A binder for this site on the human MIF4G domain-containing protein faces a mixed chemical problem. The surface is mostly helical, with aliphatic and aromatic side chains lying among charged ones, and covering the oily groups must not leave the charges stranded without water or a partner.

The target sequence is: MGEPSREEYKIQSFDAETQQLLKTALKDPGAVDLEKVANVIVDHSLQDCVFSKEAGRMCYAIIQAESKQAGQSVFRRGLLNRLQQEYQAREQLRARSLQGWVCYVTFICNIFDYLRVNNMPMMALVNPVYDCLFRLAQPDSLSKEEEVDCLVLQLHRVGEQLEKMNGQRMDELFVLIRDGFLLPTGLSSLAQLLLLEIIEFRAAGWKTTPAAHKYYYSEVSD

The starting design, a 64-residue minibinder, is: MSSDYENLTPAERELNRNDIRRYFAARKAAREAGESELAIDVDKVLSKNSVFSKLLRSLLKELS

Structure prediction before any mutation:
Amino acid sequence: MGEPSREEYKIQSFDAETQQLLKTALKDPGAVDLEKVANVIVDHSLQDCVFSKEAGRMCYAIIQAESKQAGQSVFRRGLLNRLQQEYQAREQLRARSLQGWVCYVTFICNIFDYLRVNNMPMMALVNPVYDCLFRLAQPDSLSKEEEVDCLVLQLHRVGEQLEKMNGQRMDELFVLIRDGFLLPTGLSSLAQLLLLEIIEFRAAGWKTTPAAHKYYYSEVSD
Amino acid sequence: MSSDYENLTPAERELNRNDIRRYFAARKAAREAGESELAIDVDKVLSKNSVFSKLLRSLLKELS
């Protein structure tokens, strides 16, 4: 009988002691310091984008396990408090680590995608997620391929749901994306193709096939 | 109908790819010549009916 939580929740990048802490949080949240667990998860998400794009499932599972034991919300509050702290300091995070900033945006979007209240994303995350996407759509971020890639990937993941929850902000975001594509701003050909692709994806009703994505990348590279 | 891309024939897909290539090439040429990338004559460079050419014209209209 293997330990499915390692492979199911993508925790292989943690050391063995931390993997055990996380497994215990999933099985018996009352036996561990859940505020410490929240800090461990957020700290790692800022360093490892493979984890950050998958972490929402584990976070949701821990929240459900905690709720069942006694209606506790220590992990949920700790997680949201840490997300808010990092959100408030996002310019400092970007300045010290572009990768950490990209991982953070990936993480908060993954949390938005997975954490549900009455089968709906948390309303409290709508504006912070939009603010992160707006920040990625500024000219200085659009000149960085890592940030353009992050912007486009997150819009693929959460764009339709965000638009349903605030369509006016999505329109404003896509004005920035349109300007990034059309105006001569020094973007690489790849960055321009990514912006074109997401503009077409939204116009198609947030629908595309895997072939459409490959079509753009394989045919226009210099 | 936002699924127009999914319903393209192979010929329509090739026209669309060629329009994208032409646009990016025209932008590169303008940039290398020190000319405005916004001054590209889209009607001369692109077909009238590809998915890309329709989208580009719509975006340029919104910009102005």

All structures and binding outcomes here come from computation rather than measurement. Each variant is built on the template, meaning the best design so far. Swaps and positions always refer to the binder, and target residues are marked as such.

The first variant swaps E to A at position 6, a loop residue resting on target T209, and S to D at position 36, which has no steady contact. Predicted affinity decreases sharply. No reliable pose emerges, so neither swap can be singled out.

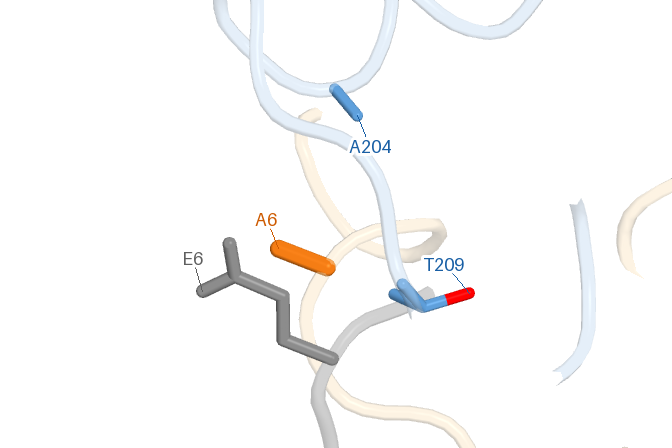
E to A at position 6 near target A204 and T209, with the old side chain overlaid in gray, the new one orange and target residues blue. In every panel, a dashed line is a polar contact in that particular model; the discussion ignores those that don't recur across predictions.

Next come two swaps in helix 2: L to H at position 55, which touches target I199 and E200, and L to Y at position 63, which touches target R178, L182 and L183. The predicted effect is strongly negative, and the binder's placement becomes uncertain. Polar rings may fit poorly where leucines meet aliphatic side chains.

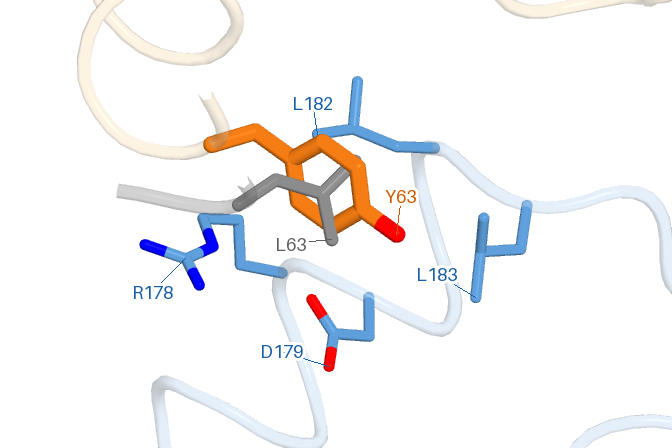
L to Y at position 63, with target R178, D179, L182 and L183.

Another variant combines E to A at position 6, R to K at 21, E to I at 35 and A to D at 39. Binder E6 touches target T209, binder R21 forms a salt bridge and a hydrogen bond with target E219, and the others have no steady partner. It is far superior by the score and becomes the template. Binder K21 now simply rests against target E219, while the other three make no lasting contact. These contacts do not explain the gain.

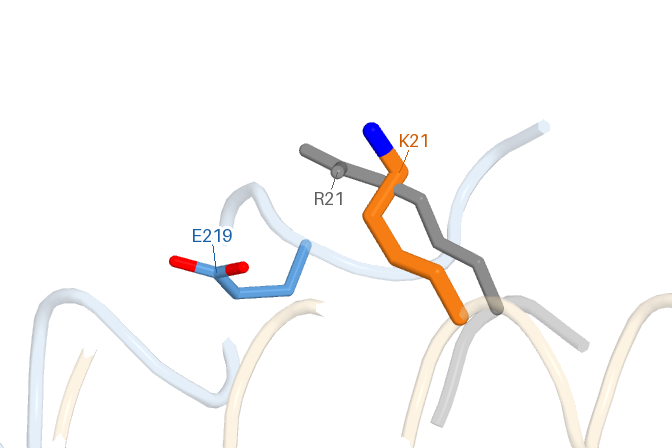
R to K at position 21, beside target E219.

Consider E to F at position 12, R to L at 13, L to H at 55 and L to F at 59. Position 12 has no steady contact, 13 touches target A211, and the two leucines together cover target R178, F181, I199 and E200. Predicted affinity decreases greatly, with no dependable pose. Both variants carrying histidine at 55 fare badly, although neither isolates it.

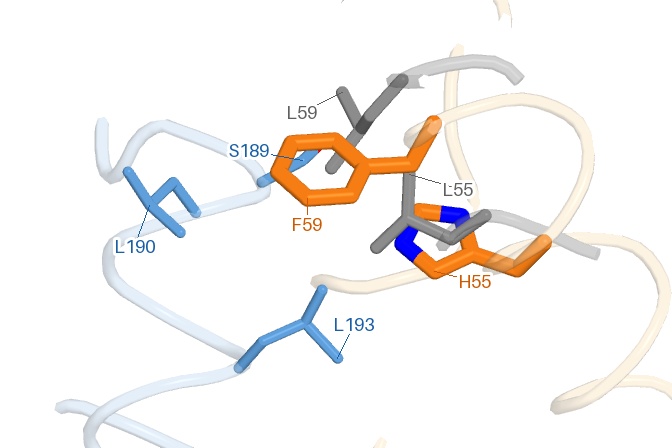
L to F at position 59 and L to H at 55, overlaid near target S189, L190 and L193.

Now take F to Y at position 52, which lies on target L196, and L to R at position 60, which lies on target L182. The pair is far inferior by the score and cannot be placed reliably. A plausible cost is pressing a hydroxyl and a charge against leucines, whose side chains offer no hydrogen bonds.

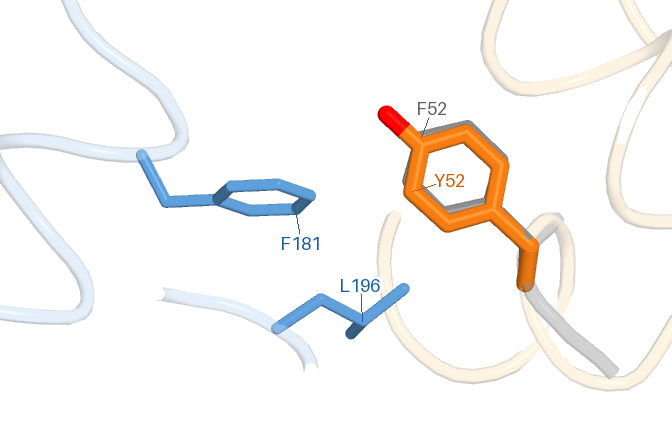
F to Y at position 52, overlaid near target F181 and L196.

A single swap, S to D at position 2, alters a loop residue that grazes target A204. The predicted effect is positive, and the swap joins the template. Binder D2 settles against target A203, while the distant binder E62 gains a backbone hydrogen bond to target R178. A small adjustment of the whole pose may be responsible.

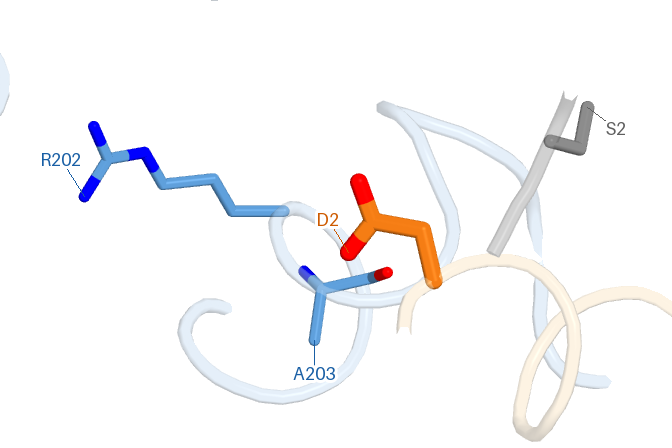
S to D at position 2, overlaid near target R202 and A203.

S to D at position 36 and L to I at position 46 change two loop residues without steady target contacts. Predicted affinity decreases steeply. Binder D36 just brushes target P184 and binder I46 still has no partner, while hydrogen bonds from binder Y5 to target E200 and from binder R27 to target F181 disappear. An altered loop shape may shift the binder.

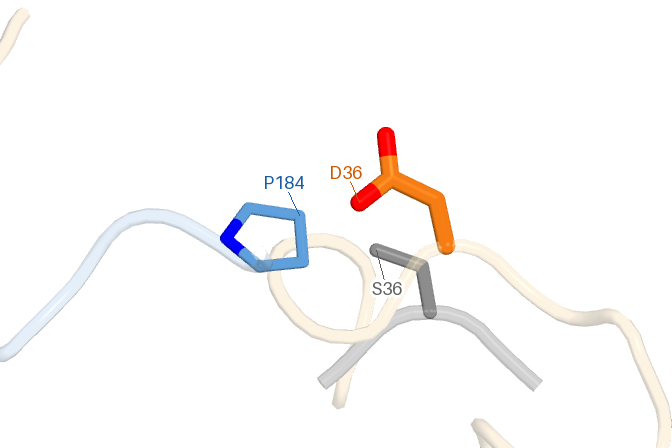
S to D at position 36, beside target P184.

The next variant has R to P at position 17, which skims target Y215, and E to W at position 62, which forms a salt bridge with target R178. It is much inferior by the score, leaving the pose unresolved. Proline could disrupt helix 1, and tryptophan cannot keep the charge pair, so either might be responsible.

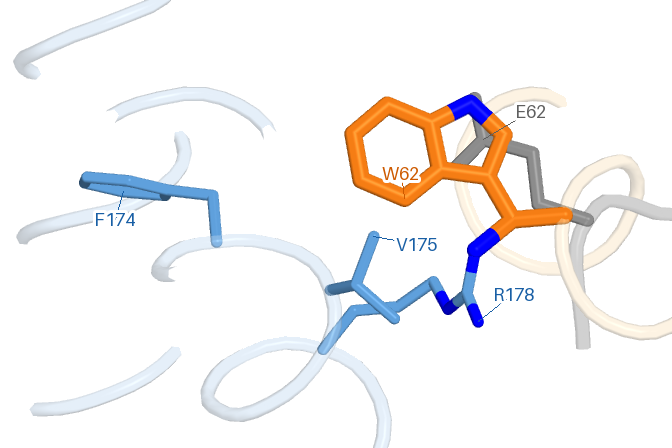
E to W at position 62, with target F174, V175 and R178.

D to M at position 2 replaces the aspartate lying against target A203. Here the predicted effect is negative. Methionine keeps that contact, but binder Y5 loses its hold on target E200 and binder E62 loses its backbone hydrogen bond to target R178, suggesting an indirect cost.

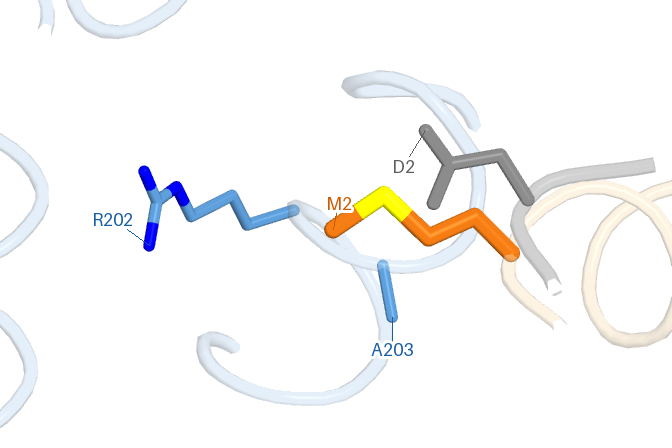
D to M at position 2, with target R202 and A203.

R to L at position 27 changes a helix 1 residue that hydrogen-bonds to the backbone of target F181 and L182. Predicted affinity decreases by a large margin. The leucine only grazes target Q192, and binder F24 loses contact with target F181. Arginine probably anchors the helix by donating hydrogen bonds to backbone carbonyls, which a hydrocarbon side chain cannot do.

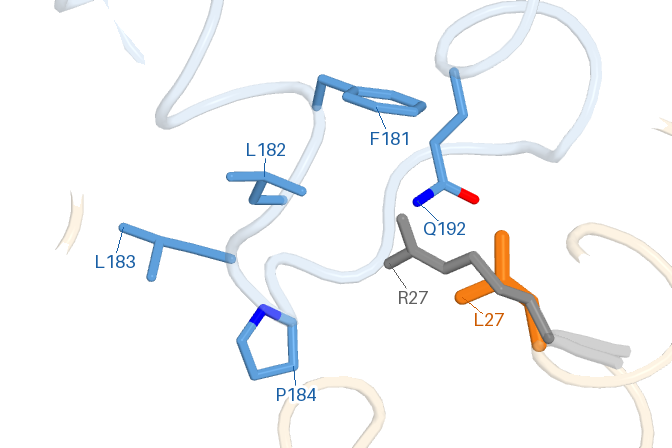
R to L at position 27, with target F181, L182, L183, P184 and Q192.

D to F at position 2 comes with R to M at position 17, where the old residues touch target A203 and, faintly, Y215. This variant is inferior by the score. Binder F2 spreads over target A203, A204 and G205, and binder M17 meets target A211 and Y215. The added nonpolar contact may not repay losses elsewhere, including the hydrogen bond from binder Y5 to target E200.

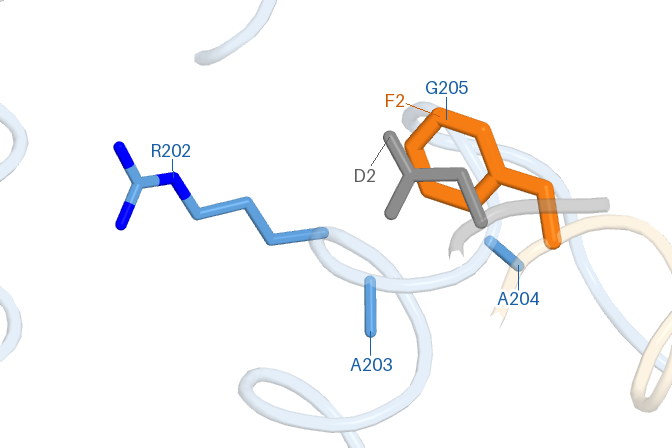
D to F at position 2, with target R202, A203, A204 and G205.

Take together D to S at position 2, F to I at 24, D to A at 39 and L to M at 55. Binder F24 sits among target F181, Q192, L193 and V220, position 2 touches target A203, 55 touches target I199, and 39 has no steady partner. The predicted effect is heavily negative, with no trustworthy pose. Losing the broad aromatic ring may contribute, but the swaps cannot be separated.

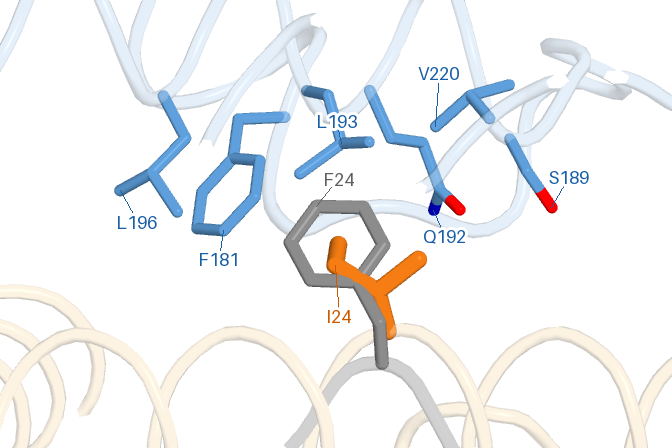
F to I at position 24, among target F181, Q192, L193 and V220.

Another set is R to L at position 13, Y to I at 23, R to F at 27 and L to M at 38. Position 13 now lacks a steady contact, 23 rests on target F181, 27 bonds to the target backbone, and 38 touches target P184. Predicted affinity decreases severely, and the pose is uncertain. Losing the arginine's hydrogen bonds could be enough, judging from its earlier single swap.

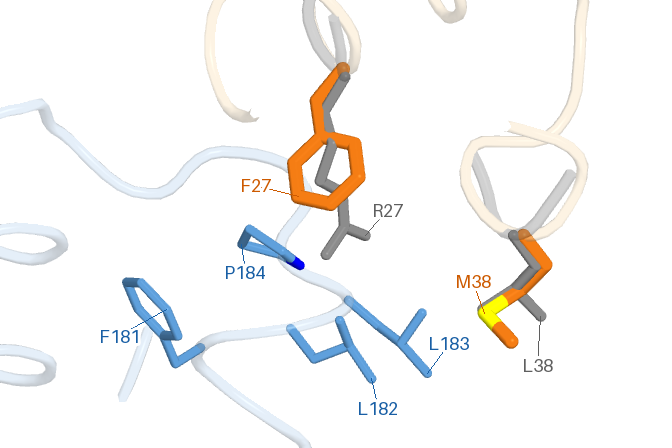
R to F at position 27 and L to M at 38, overlaid near target F181, L182, L183 and P184.

Y to M at position 5 is paired with L to K at position 63. The tyrosine hydrogen-bonds to target E200 and lies over target A203 and A204, while the leucine meets target R178, L182 and L183. By the score the result is far inferior, and no clear pose is found. Methionine lacks the hydroxyl, and lysine may be unwelcome beside an arginine and two leucines.

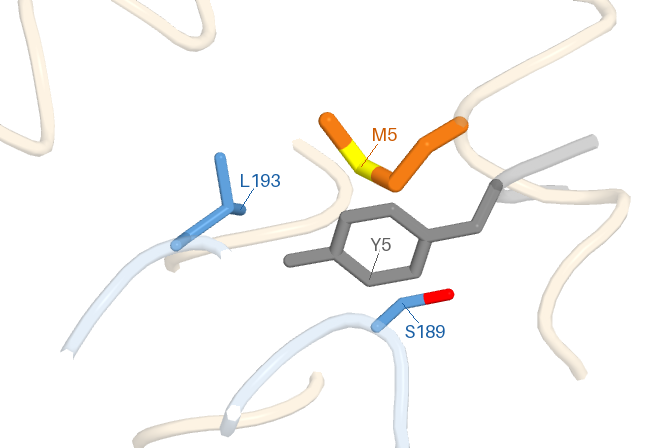
Y to M at position 5, overlaid near target S189 and L193.

S to D at position 36 returns, now with V to A at position 51 in helix 2. Neither old residue steadily touches the target. Predicted affinity increases, and both swaps enter the template. The new residues also lack steady contacts, though binder L38 gains target L182 and binder R27 loses its bond to target F181. The cause is unclear, but aspartate at 36 is evidently tolerated in this setting.

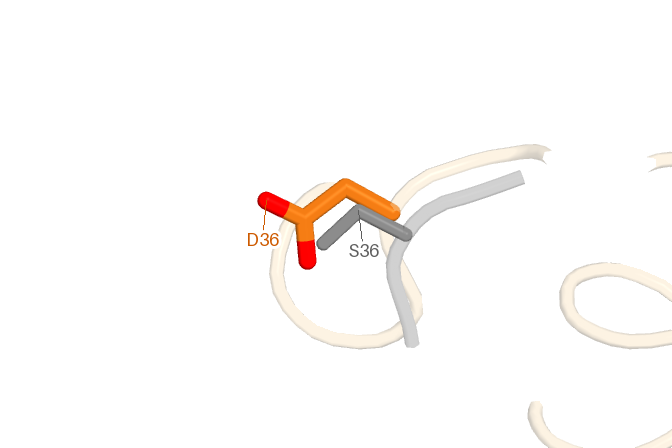
S to D at position 36, with no target residue near enough to draw.

D to S at position 2 and K to I at position 21 replace an aspartate whose backbone bonds to that of target A203 and a lysine resting on target E219. The predicted effect is about neutral, so the template stays. Serine still touches target A203, and isoleucine scarcely reaches target E219. Neither binder charge appears essential here.

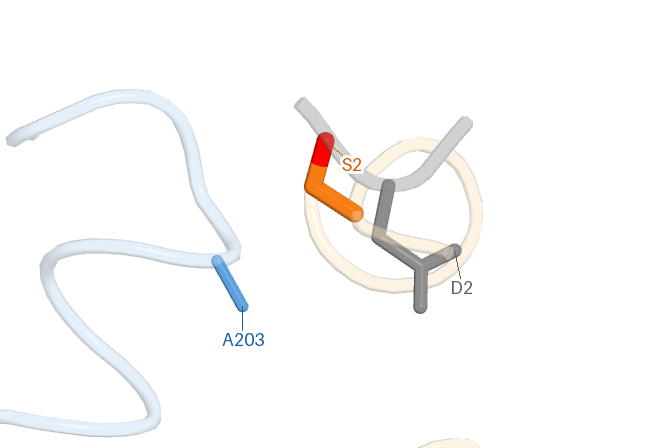
D to S at position 2, beside target A203.

D to V at position 2 changes that same partner of target A203 on its own. Predicted affinity is essentially unchanged, and the template is kept. Valine retains the packing, which suggests that this contact does not need a carboxylate.

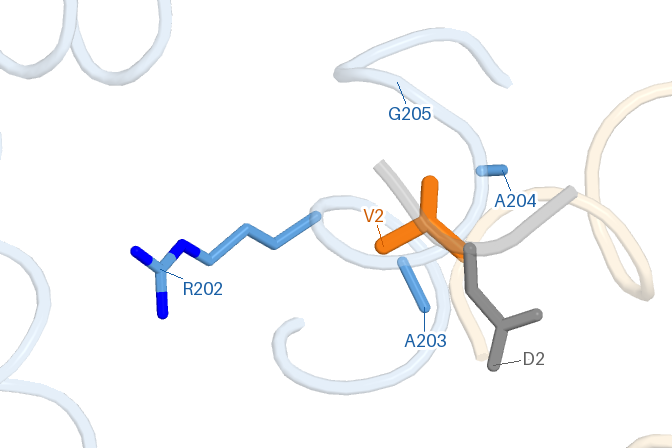
D to V at position 2, with target R202, A203, A204 and G205.

Now combine K to R at position 21, F to I at 24, D to A at 39 and L to V at 46. The lysine touches target E219, the phenylalanine touches target F181, Q192 and L193, and the others have no steady contact. The predicted effect is negative. Binder R21 moves to target V220, while binder I24 meets target Q192, L193 and V220 but misses target F181. The lost contact between aromatic rings is a possible cause, though it is not isolated.

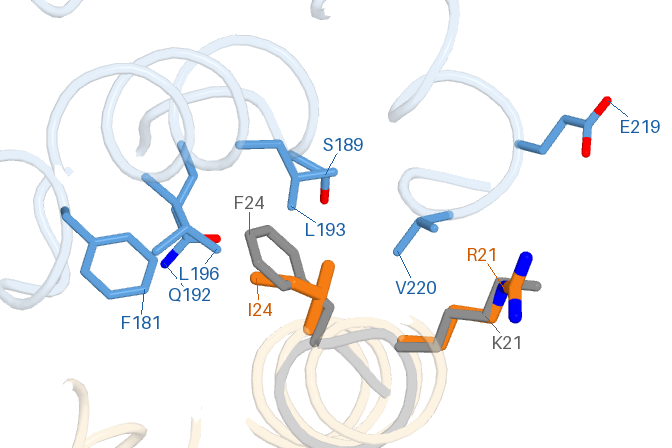
F to I at position 24 and K to R at 21, with target F181, Q192, L193, E219 and V220.

The best design overall carries S to D at position 2, E to A at 6, R to K at 21, E to I at 35, S to D at 36, A to D at 39 and V to A at 51. It is far superior to the start by the score, and its interface is modelled with confidence.

Its sequence is: MDSDYANLTPAERELNRNDIKRYFAARKAAREAGIDELDIDVDKVLSKNSAFSKLLRSLLKELS

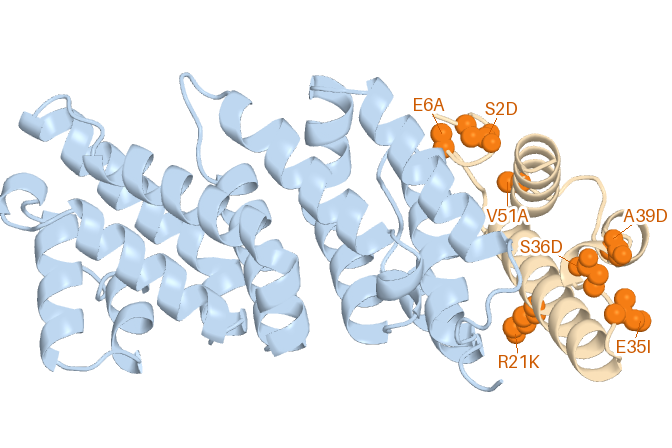
The whole final complex, with the target pale blue, the binder pale orange and side chains that differ from the start as orange spheres.

For this target, the predictions favor a hydrophobic face with a few polar anchors. Binder Y23 and F24 put aromatic rings on target F181, binder I20 and F52 cover target L196, and leucines at 38, 55, 59, 60 and 63 spread across target F181 to P184 and I199. The best-supported anchor is arginine at 27, bonded to the backbone of target L182. Tyrosine at 5 for target E200 and glutamate at 62 for target R178 also look worth keeping, although, like the hydrophobic positions that were varied, they were changed only in combination.

The predictions disfavor polar or charged swaps on the hydrophobic face of helix 2, proline in helix 1 and nonpolar residues at 27, with only the last shown by a single swap. Position 2 accepts aspartate or valine, while variants with larger nonpolar side chains there fare worse. The favored variants leave the hydrophobic face intact and change residues at its rim or away from the target.